# Mutating a nanobody against a Clostridium perfringens protein

The target is the triple tyrosine motif-containing protein from Clostridium perfringens.

Target sequence: STVASLNVSGNKYVGSTLKMEATANPQTDTLYKLWVCDRSTDTWTVLSDWSSKNSIDYVPKKAGRYTFTVHVKHKNSSNVNEDDYKSMDVNVASPKSTVASLNVSGNKYVGSTLKMEATA

Starting nanobody, numbered sequentially rather than by an antibody scheme: QVKLEESGGGSVQTGGSLRLTCAASGRTDTINAVGWFRQAPGKEREFVSGIRWSGGVTGYADSVKGRFTISRDNAKNTVDLQMNSLKPEDTAIYYCAAMFGRTFQRTASYYMYWGQGTQVTVSS

Folding the sequences together gives this model.
């Protein structure tokens, strides 16, 4: 089997759900193993062990660069390891304080003082 | 990537000894731990022993404690499993596997690359 595609979708922020999806040739009889690496520690985690499951959700807990890797093999492959693999990098940002409202008050004429207020 | 190759398997009588070697090649700088697993016919693959690649930390399955010793040669990219006082129930295919990112784990799914296995047969 060979990897046809690998995608990671979703908002790339800590706490957001990312969706990892892969496809292979052939589409049938391919087993998938799904991995992620936190590149700040070079720590690999298995997201899904060898199975027909070609997608999974992942919620990153730290900001930084992540590498998502899919390994594929045909169910009848003689390879002990994968037939093929594909990787992609995703940068995950820290969540920031979100401005809940922003108001500008005061006299809005040239030369006047304006007051900016924000809530979080 | 990482390639692993086991050697040292064979046949031995009960009470005998064998030494298995796992030779690693390729991007060996990325390995964090190596584990030995075994699989007897009709059974699931089970953890035997593990060692952190940087050295010092080792672990053993209860069934092999005191009989098996795992070691790593810092000058070589090898991990050895010295198996003493062998019993018929130790008969299995022995696999070495490489893990990235943590010290060794007892669960096989955490290991990214595997060797092809070497047969160990212990006769009564």
């Amino acid at each position: 089997s060979t990897v046809a595609s690998l995608n990671v979708s979703g908002n790339k922020y800590v706490g957001s759900t990312l969706k990892m999806e892969a496809t292979a040739n052939p589409q049938t009889d391919t087993l998938y193993k799904l991995w992620v690496c936190d590149r700040s520690t070079d720590t690999w985690t298995v997201l899904s062990d060898w199975s027909s499951k070609n997608s999974i959700d992942y919620v990153p807990k730290k900001a930084g660069r992540y590498t998502f890797t899919v390994h594929v093999k045909h169910k009848n492959s003689s390879n002990v390891n994968e037939d093929d693999y594909k990787s992609m990098d995703v940068n995950v940002a820290s969540p920031k304080s979100t401005v809940a409202s922003l108001n500008v008050s005061g006299n809005k004429y040239v030369g006047s003082t304006l007051k900016m207020e924000a809530t979080a | 990537q990482v390639k692993l190759e086991e050697s040292g398997g064979g046949s031995v009588q009960t009470g005998g000894s064998l030494r298995l070697t796992c030779a690693a090649s390729g991007r060996t700088d990325t390995i964090n731990a190596v584990g030995w697993f075994r699989q007897a016919p009709g059974k699931e693959r089970e953890f035997v022993s593990g060692i952190r690649w940087s050295g010092g930390v080792t672990g053993y399955a209860d069934s092999v404690k005191g009989r098996f010793t795992i070691s790593r040669d810092n000058a070589k990219n090898t991990v050895d499993l010295q198996m003493n006082s062998l019993k018929p129930e130790d008969t299995a295919i022995y696999y070495c596997a490489a893990m990235f990112g943590r010290t060794f784990q007892r669960t096989a799914s955490y290991y990214m690359y595997w060797g092809q296995g070497t047969q160990v047969t212990v006769s009564s």

All structures and binding effects here are computed, and would need experiments to confirm them.

1. Q: What happens with N32→R, S109→G and Y111→P? In the starting nanobody, our first parent, N32 in CDR1 grazes target D42. In CDR3, S109 makes a backbone hydrogen bond to target K33 and rests against D49, while Y111 brushes target K33 and W35. A: The variant is predicted to bind more weakly, so the parent stays. No reliable bound structure emerges. Glycine and proline may unsettle CDR3, but no single mutation can be blamed.

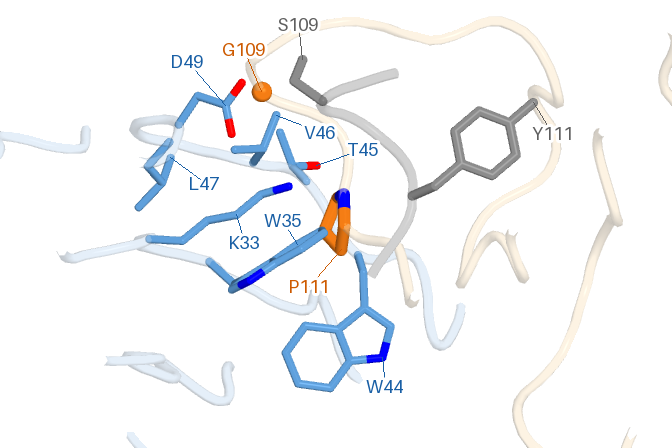
S109→G and Y111→P overlaid on the parent's pose, with old side chains gray, new ones orange and target residues, including K33, W35 and D49, blue. Throughout, dashed lines are the polar contacts of just the one model drawn; the description keeps to bonds found in a majority of the models.

2. Q: How does G101→K fare? This CDR3 glycine hydrogen-bonds through its backbone to target T43. A: It ranks far worse than the parent. The complex cannot be modelled with confidence, perhaps because the loop needs glycine's small size or backbone freedom here.

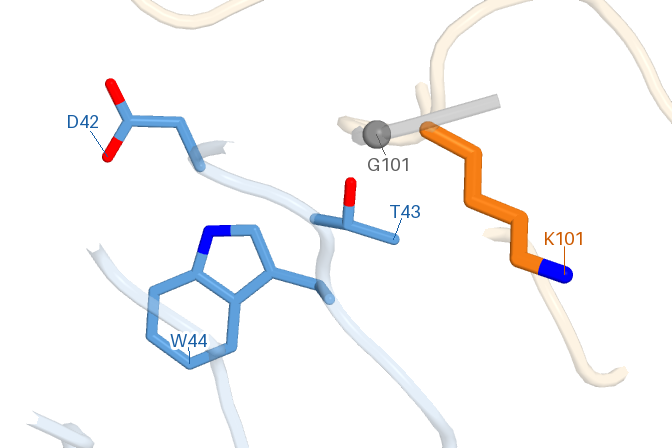
G101→K beside target D42, T43 and W44.

3. Q: What do A108→T and Y113→R do in CDR3? A108 has no lasting target contact, while Y113 lies against target H71 and N81. A: Predicted binding is much tighter, and this variant becomes the parent. R113 keeps the N81 contact and forms a salt bridge with target E82. T108 only skims target K33, and framework W114 now meets target V80. Pairing a positive side chain with E82 is the likeliest reason, though this variant alone cannot separate the two mutations.

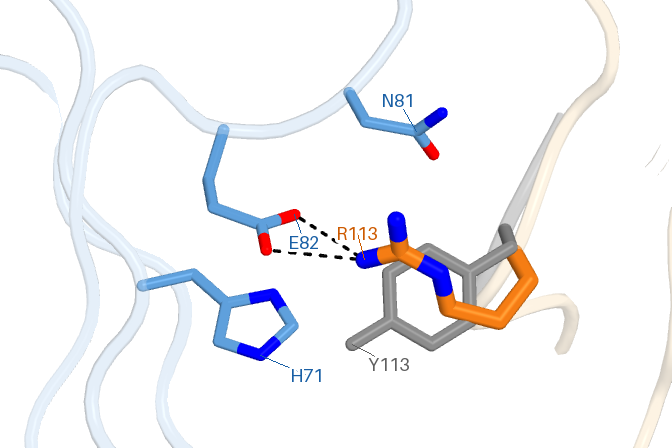
Y113→R with target H71, N81 and E82.

4. Q: What about S109→I with M112→Y? S109 contacts target K33 and D49, and M112, also in CDR3, nestles against target W35, W44 and H71. A: The pair ranks far worse, with no dependable placement on the target. Flexible methionine may fit among those aromatic rings in a way that rigid tyrosine cannot, although the bulkier residue at 109 could also be responsible.

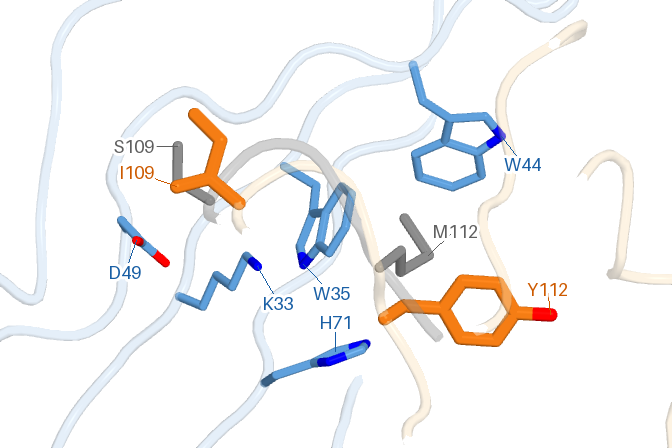
M112→Y and S109→I with target K33, W35, W44, D49 and H71.

5. Q: What does G101→S change? In the current parent, the glycine lightly touches target T43 and W44. A: The variant is predicted to bind much more weakly. Yet serine packs against target W44 and hydrogen-bonds to its backbone, while binder S109 trades packing for a hydrogen bond with target D49. These contacts do not explain the loss. As with lysine, the loop may favor a shape that glycine adopts more easily.

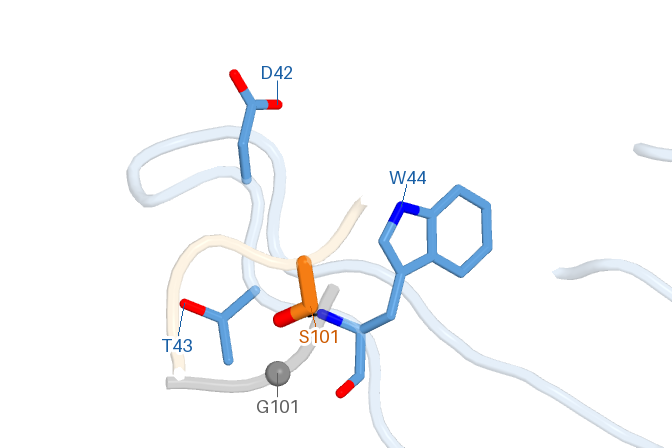
G101→S next to target D42, T43 and W44.

6. Q: How do R102→Q and R113→K compare with the parent? R102 in CDR3 lies against target T41 and T43, hydrogen-bonding to the latter, and R113 engages target N81 and E82. A: Together they rank worse. Q102 packs against target D42 and forms a backbone-to-backbone hydrogen bond with it. K113 keeps the salt bridge but loses the N81 packing, and binder S109 again swaps packing for a hydrogen bond to target D49. Either arginine's lost contacts could account for the drop.

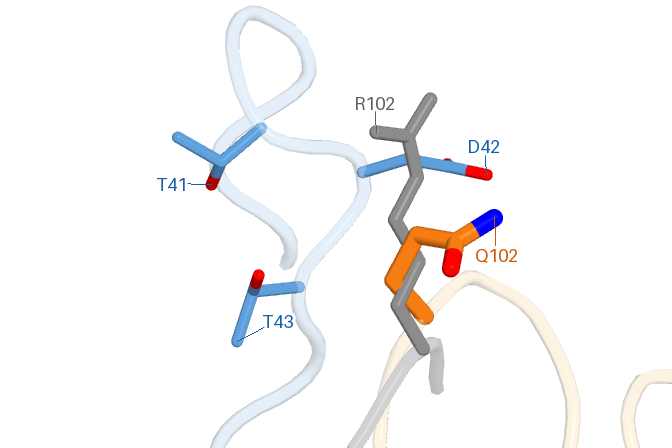
R102→Q near target T41, D42 and T43, with the parent overlaid on the variant's pose.

7. Q: What is the effect of S109→F alone? The serine sits against target D49, with its backbone bonded to target K33. A: Much weaker binding is predicted, and the nanobody's position becomes uncertain. A large aromatic ring probably needs more room than this site offers.

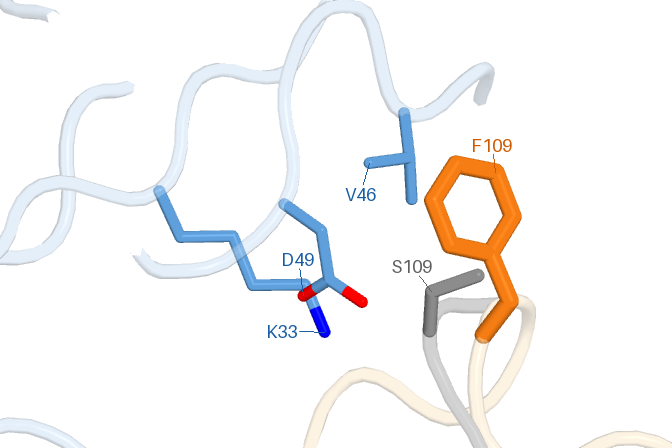
S109→F with target K33, V46 and D49.

8. Q: Where do F100→I, R102→S and S109→I lead? F100 in CDR3 rests on target W44, R102 on target T41 and T43, and S109 contacts target K33 and D49. A: This variant ranks far worse. Both isoleucines keep their predecessors' contacts, while S102 only grazes target D42 and T43. The lost arginine contacts may matter, as may a poorer fit of either branched side chain.

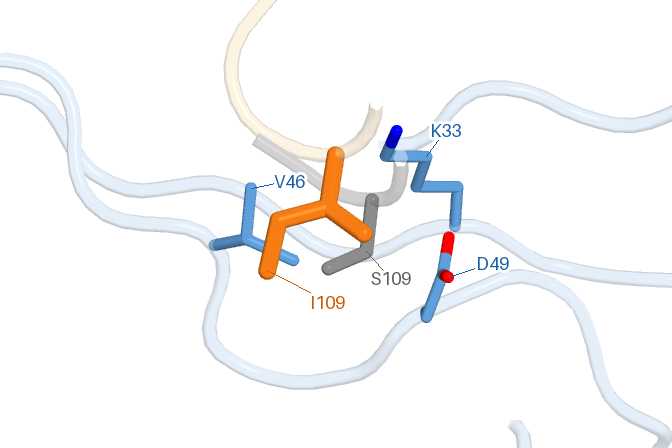
S109→I with target K33, V46 and D49.

9. Q: And S109→A? This removes the hydroxyl from the serine that contacts target K33 and D49. A: The variant is predicted to bind more tightly and takes over as parent. Alanine retains both the backbone hydrogen bond and the packing, so the contacts offer no clear explanation. Possibly a methyl group fits here without the cost of partly burying a hydroxyl.

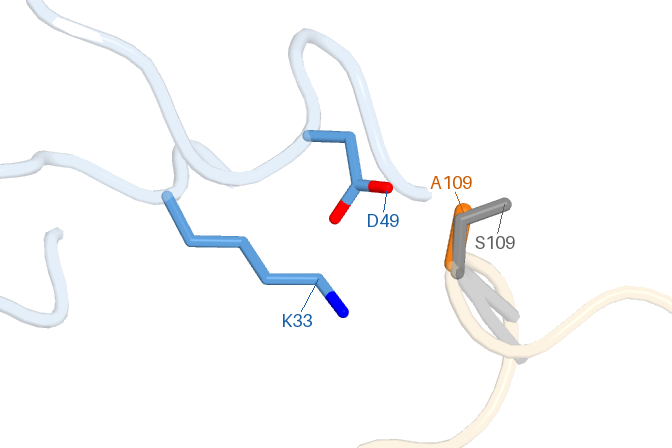
S109→A beside target K33 and D49.

10. Q: What follows from A109→L? The alanine bonds through its backbone to target K33 and touches D49. A: The ranking is far worse. Leucine keeps both contacts and reaches target V46, and binder Y110 picks up target T45, but F100 loses its backbone hydrogen bond with target W44. The extra bulk may shift CDR3 enough to break that pairing.

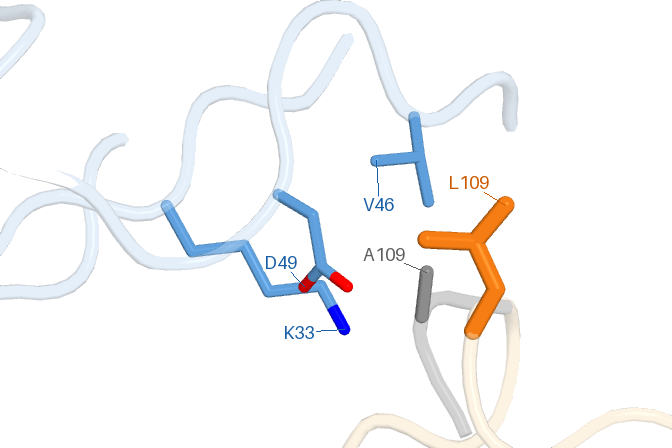
A109→L among target K33, V46 and D49.

11. Q: How does the nanobody respond to F100→I and M112→F? F100 meets target W44 through both packing and a backbone hydrogen bond, and M112 contacts target W35, W44 and H71. A: Predicted binding weakens sharply, and no trustworthy complex is found. Both replacements are still hydrophobic, which suggests that shape matters at one or both positions.

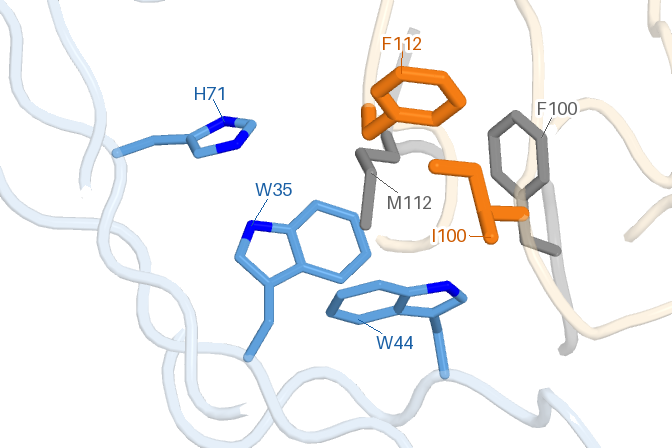
M112→F and F100→I with target W35, W44 and H71.

12. Q: What comes of G101→I, R102→S and Y111→M? In this parent, G101 skims target W44, R102 leans on target T43, and Y111 brushes target K33 and W35. A: The combination ranks far worse, leaving the binding geometry unresolved. Losing glycine could be enough, given the lysine and serine results, but the other mutations may contribute.

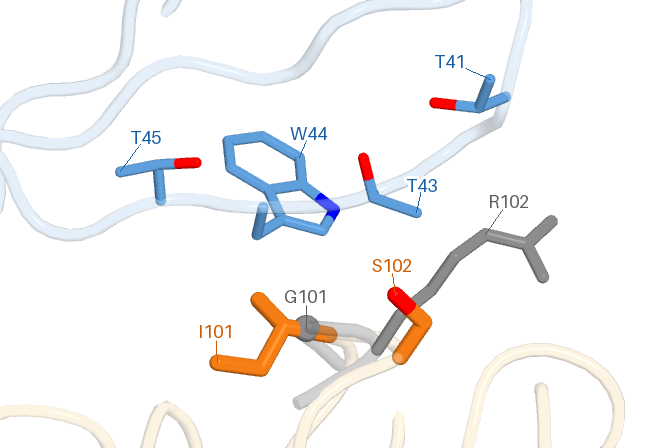
R102→S and G101→I overlaid on the parent's pose, near target T41, T43, W44 and T45.

13. Q: What if R113→Y restores the starting residue? The arginine packs against target N81 and pairs with E82. A: The variant is predicted to bind much more weakly and has no convincing bound arrangement. Because binder T108 stays in place, this isolates the value of arginine, probably through its salt bridge.

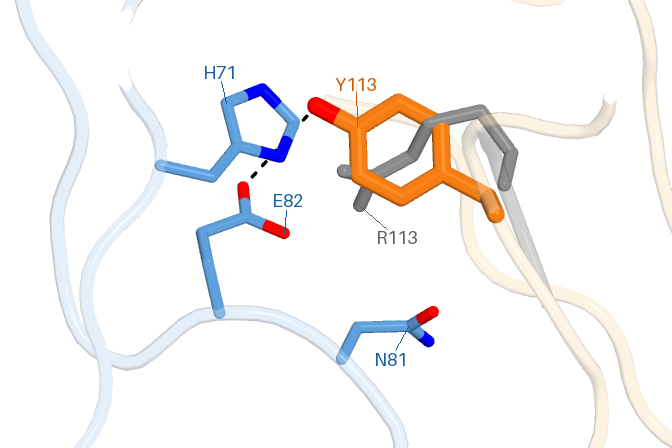
R113→Y with target H71, N81 and E82.

14. Q: What does Y111→E do? The tyrosine makes only glancing contact with target K33 and W35. A: It ranks far worse, and the nanobody cannot be placed reliably. Such light contacts do not explain the result. The ring may support CDR3's own fold, or a negative charge may be poorly tolerated here.

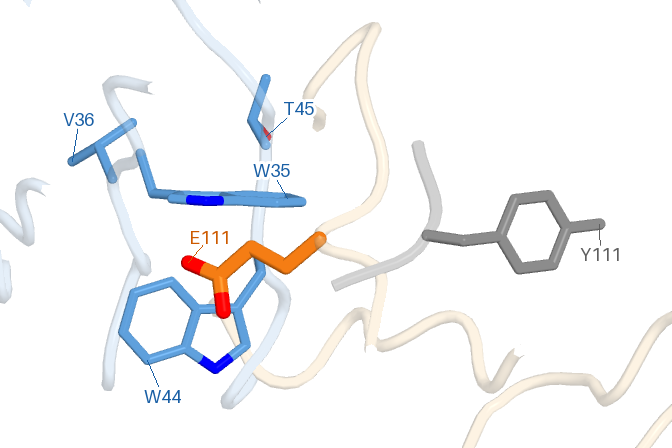
Y111→E overlaid on the parent's pose, near target W35, V36, W44 and T45.

15. Q: How about T30→S and A33→E in CDR1, with M99→N in CDR3? None of these binder residues contacts the target consistently. A: Tighter binding is predicted, making this the new parent. The replacements also lack stable target contacts, and binder R102 loses its packing against target T43. The contacts leave the gain unexplained, though an indirect effect on loop shape is possible.

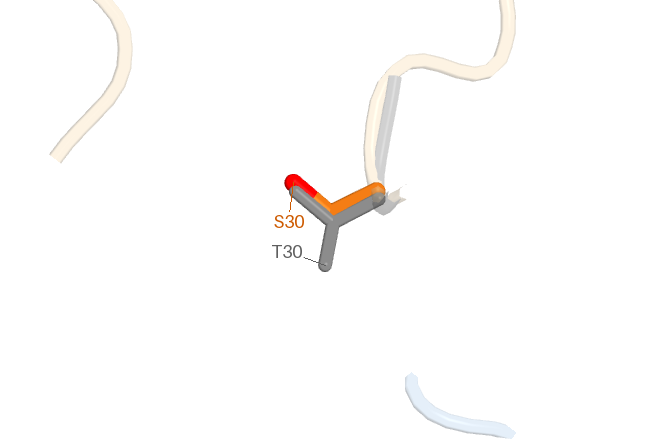
T30→S, with no target residue close enough to be drawn.

16. Q: What results from F100→A, A109→L and R113→I? F100 engages target W44, A109 target K33 and D49, and R113 target N81 and E82. A: The variant ranks far worse and yields no credible bound structure. It removes an aromatic ring, adds bulk at 109 and takes away E82's charged partner, any of which could contribute.

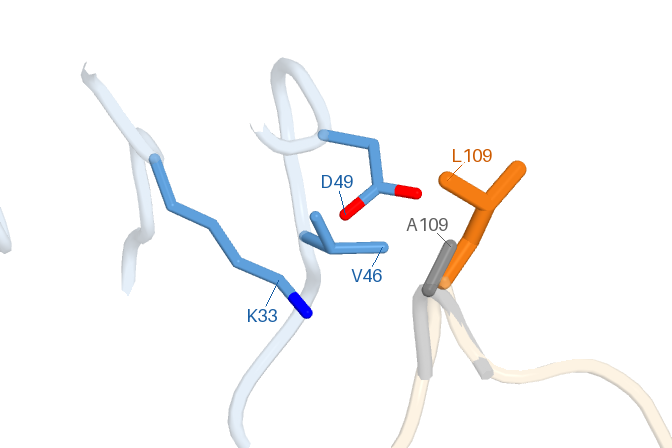
A109→L overlaid on the parent's pose, with target K33, V46 and D49.

The best design overall is variant 15, which carries T30→S, A33→E, M99→N, A108→T, S109→A and Y113→R. It is predicted to bind much more tightly than the starting nanobody, with a confidently modelled interface.

Final sequence: QVKLEESGGGSVQTGGSLRLTCAASGRTDSINEVGWFRQAPGKEREFVSGIRWSGGVTGYADSVKGRFTISRDNAKNTVDLQMNSLKPEDTAIYYCAANFGRTFQRTTAYYMRWGQGTQVTVSS

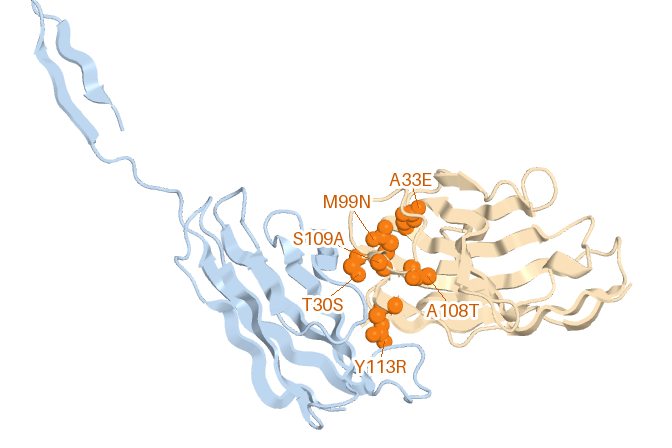
The whole final complex, with the target pale blue, the binder pale orange and side chains that differ from the start as orange spheres.

For this target, the predictions favor an interface carried mainly by CDR3. Aromatic F100 packs against target W44 and pairs with its backbone, Y110 covers target V46, and flexible, hydrophobic M112 fits against target W35, W44 and H71. Binder F100 and M112 were only replaced alongside other mutations, so their exact requirements are less certain. At 113, arginine is favored, offering both a charge for target E82 and packing against N81. The framework adds to this patch, with W114 and Q116 against target V80 and the W114 backbone bonded to target N81.

The predictions also favor small residues at two binder positions: glycine at 101 and alanine at 109. They argue against adding even serine's side chain at 101, putting bulk at 109, or replacing Y111 just because it hardly touches the target. Extra contacts alone are a poor guide, since serine at 101 and leucine at 109 both add some and still rank far worse.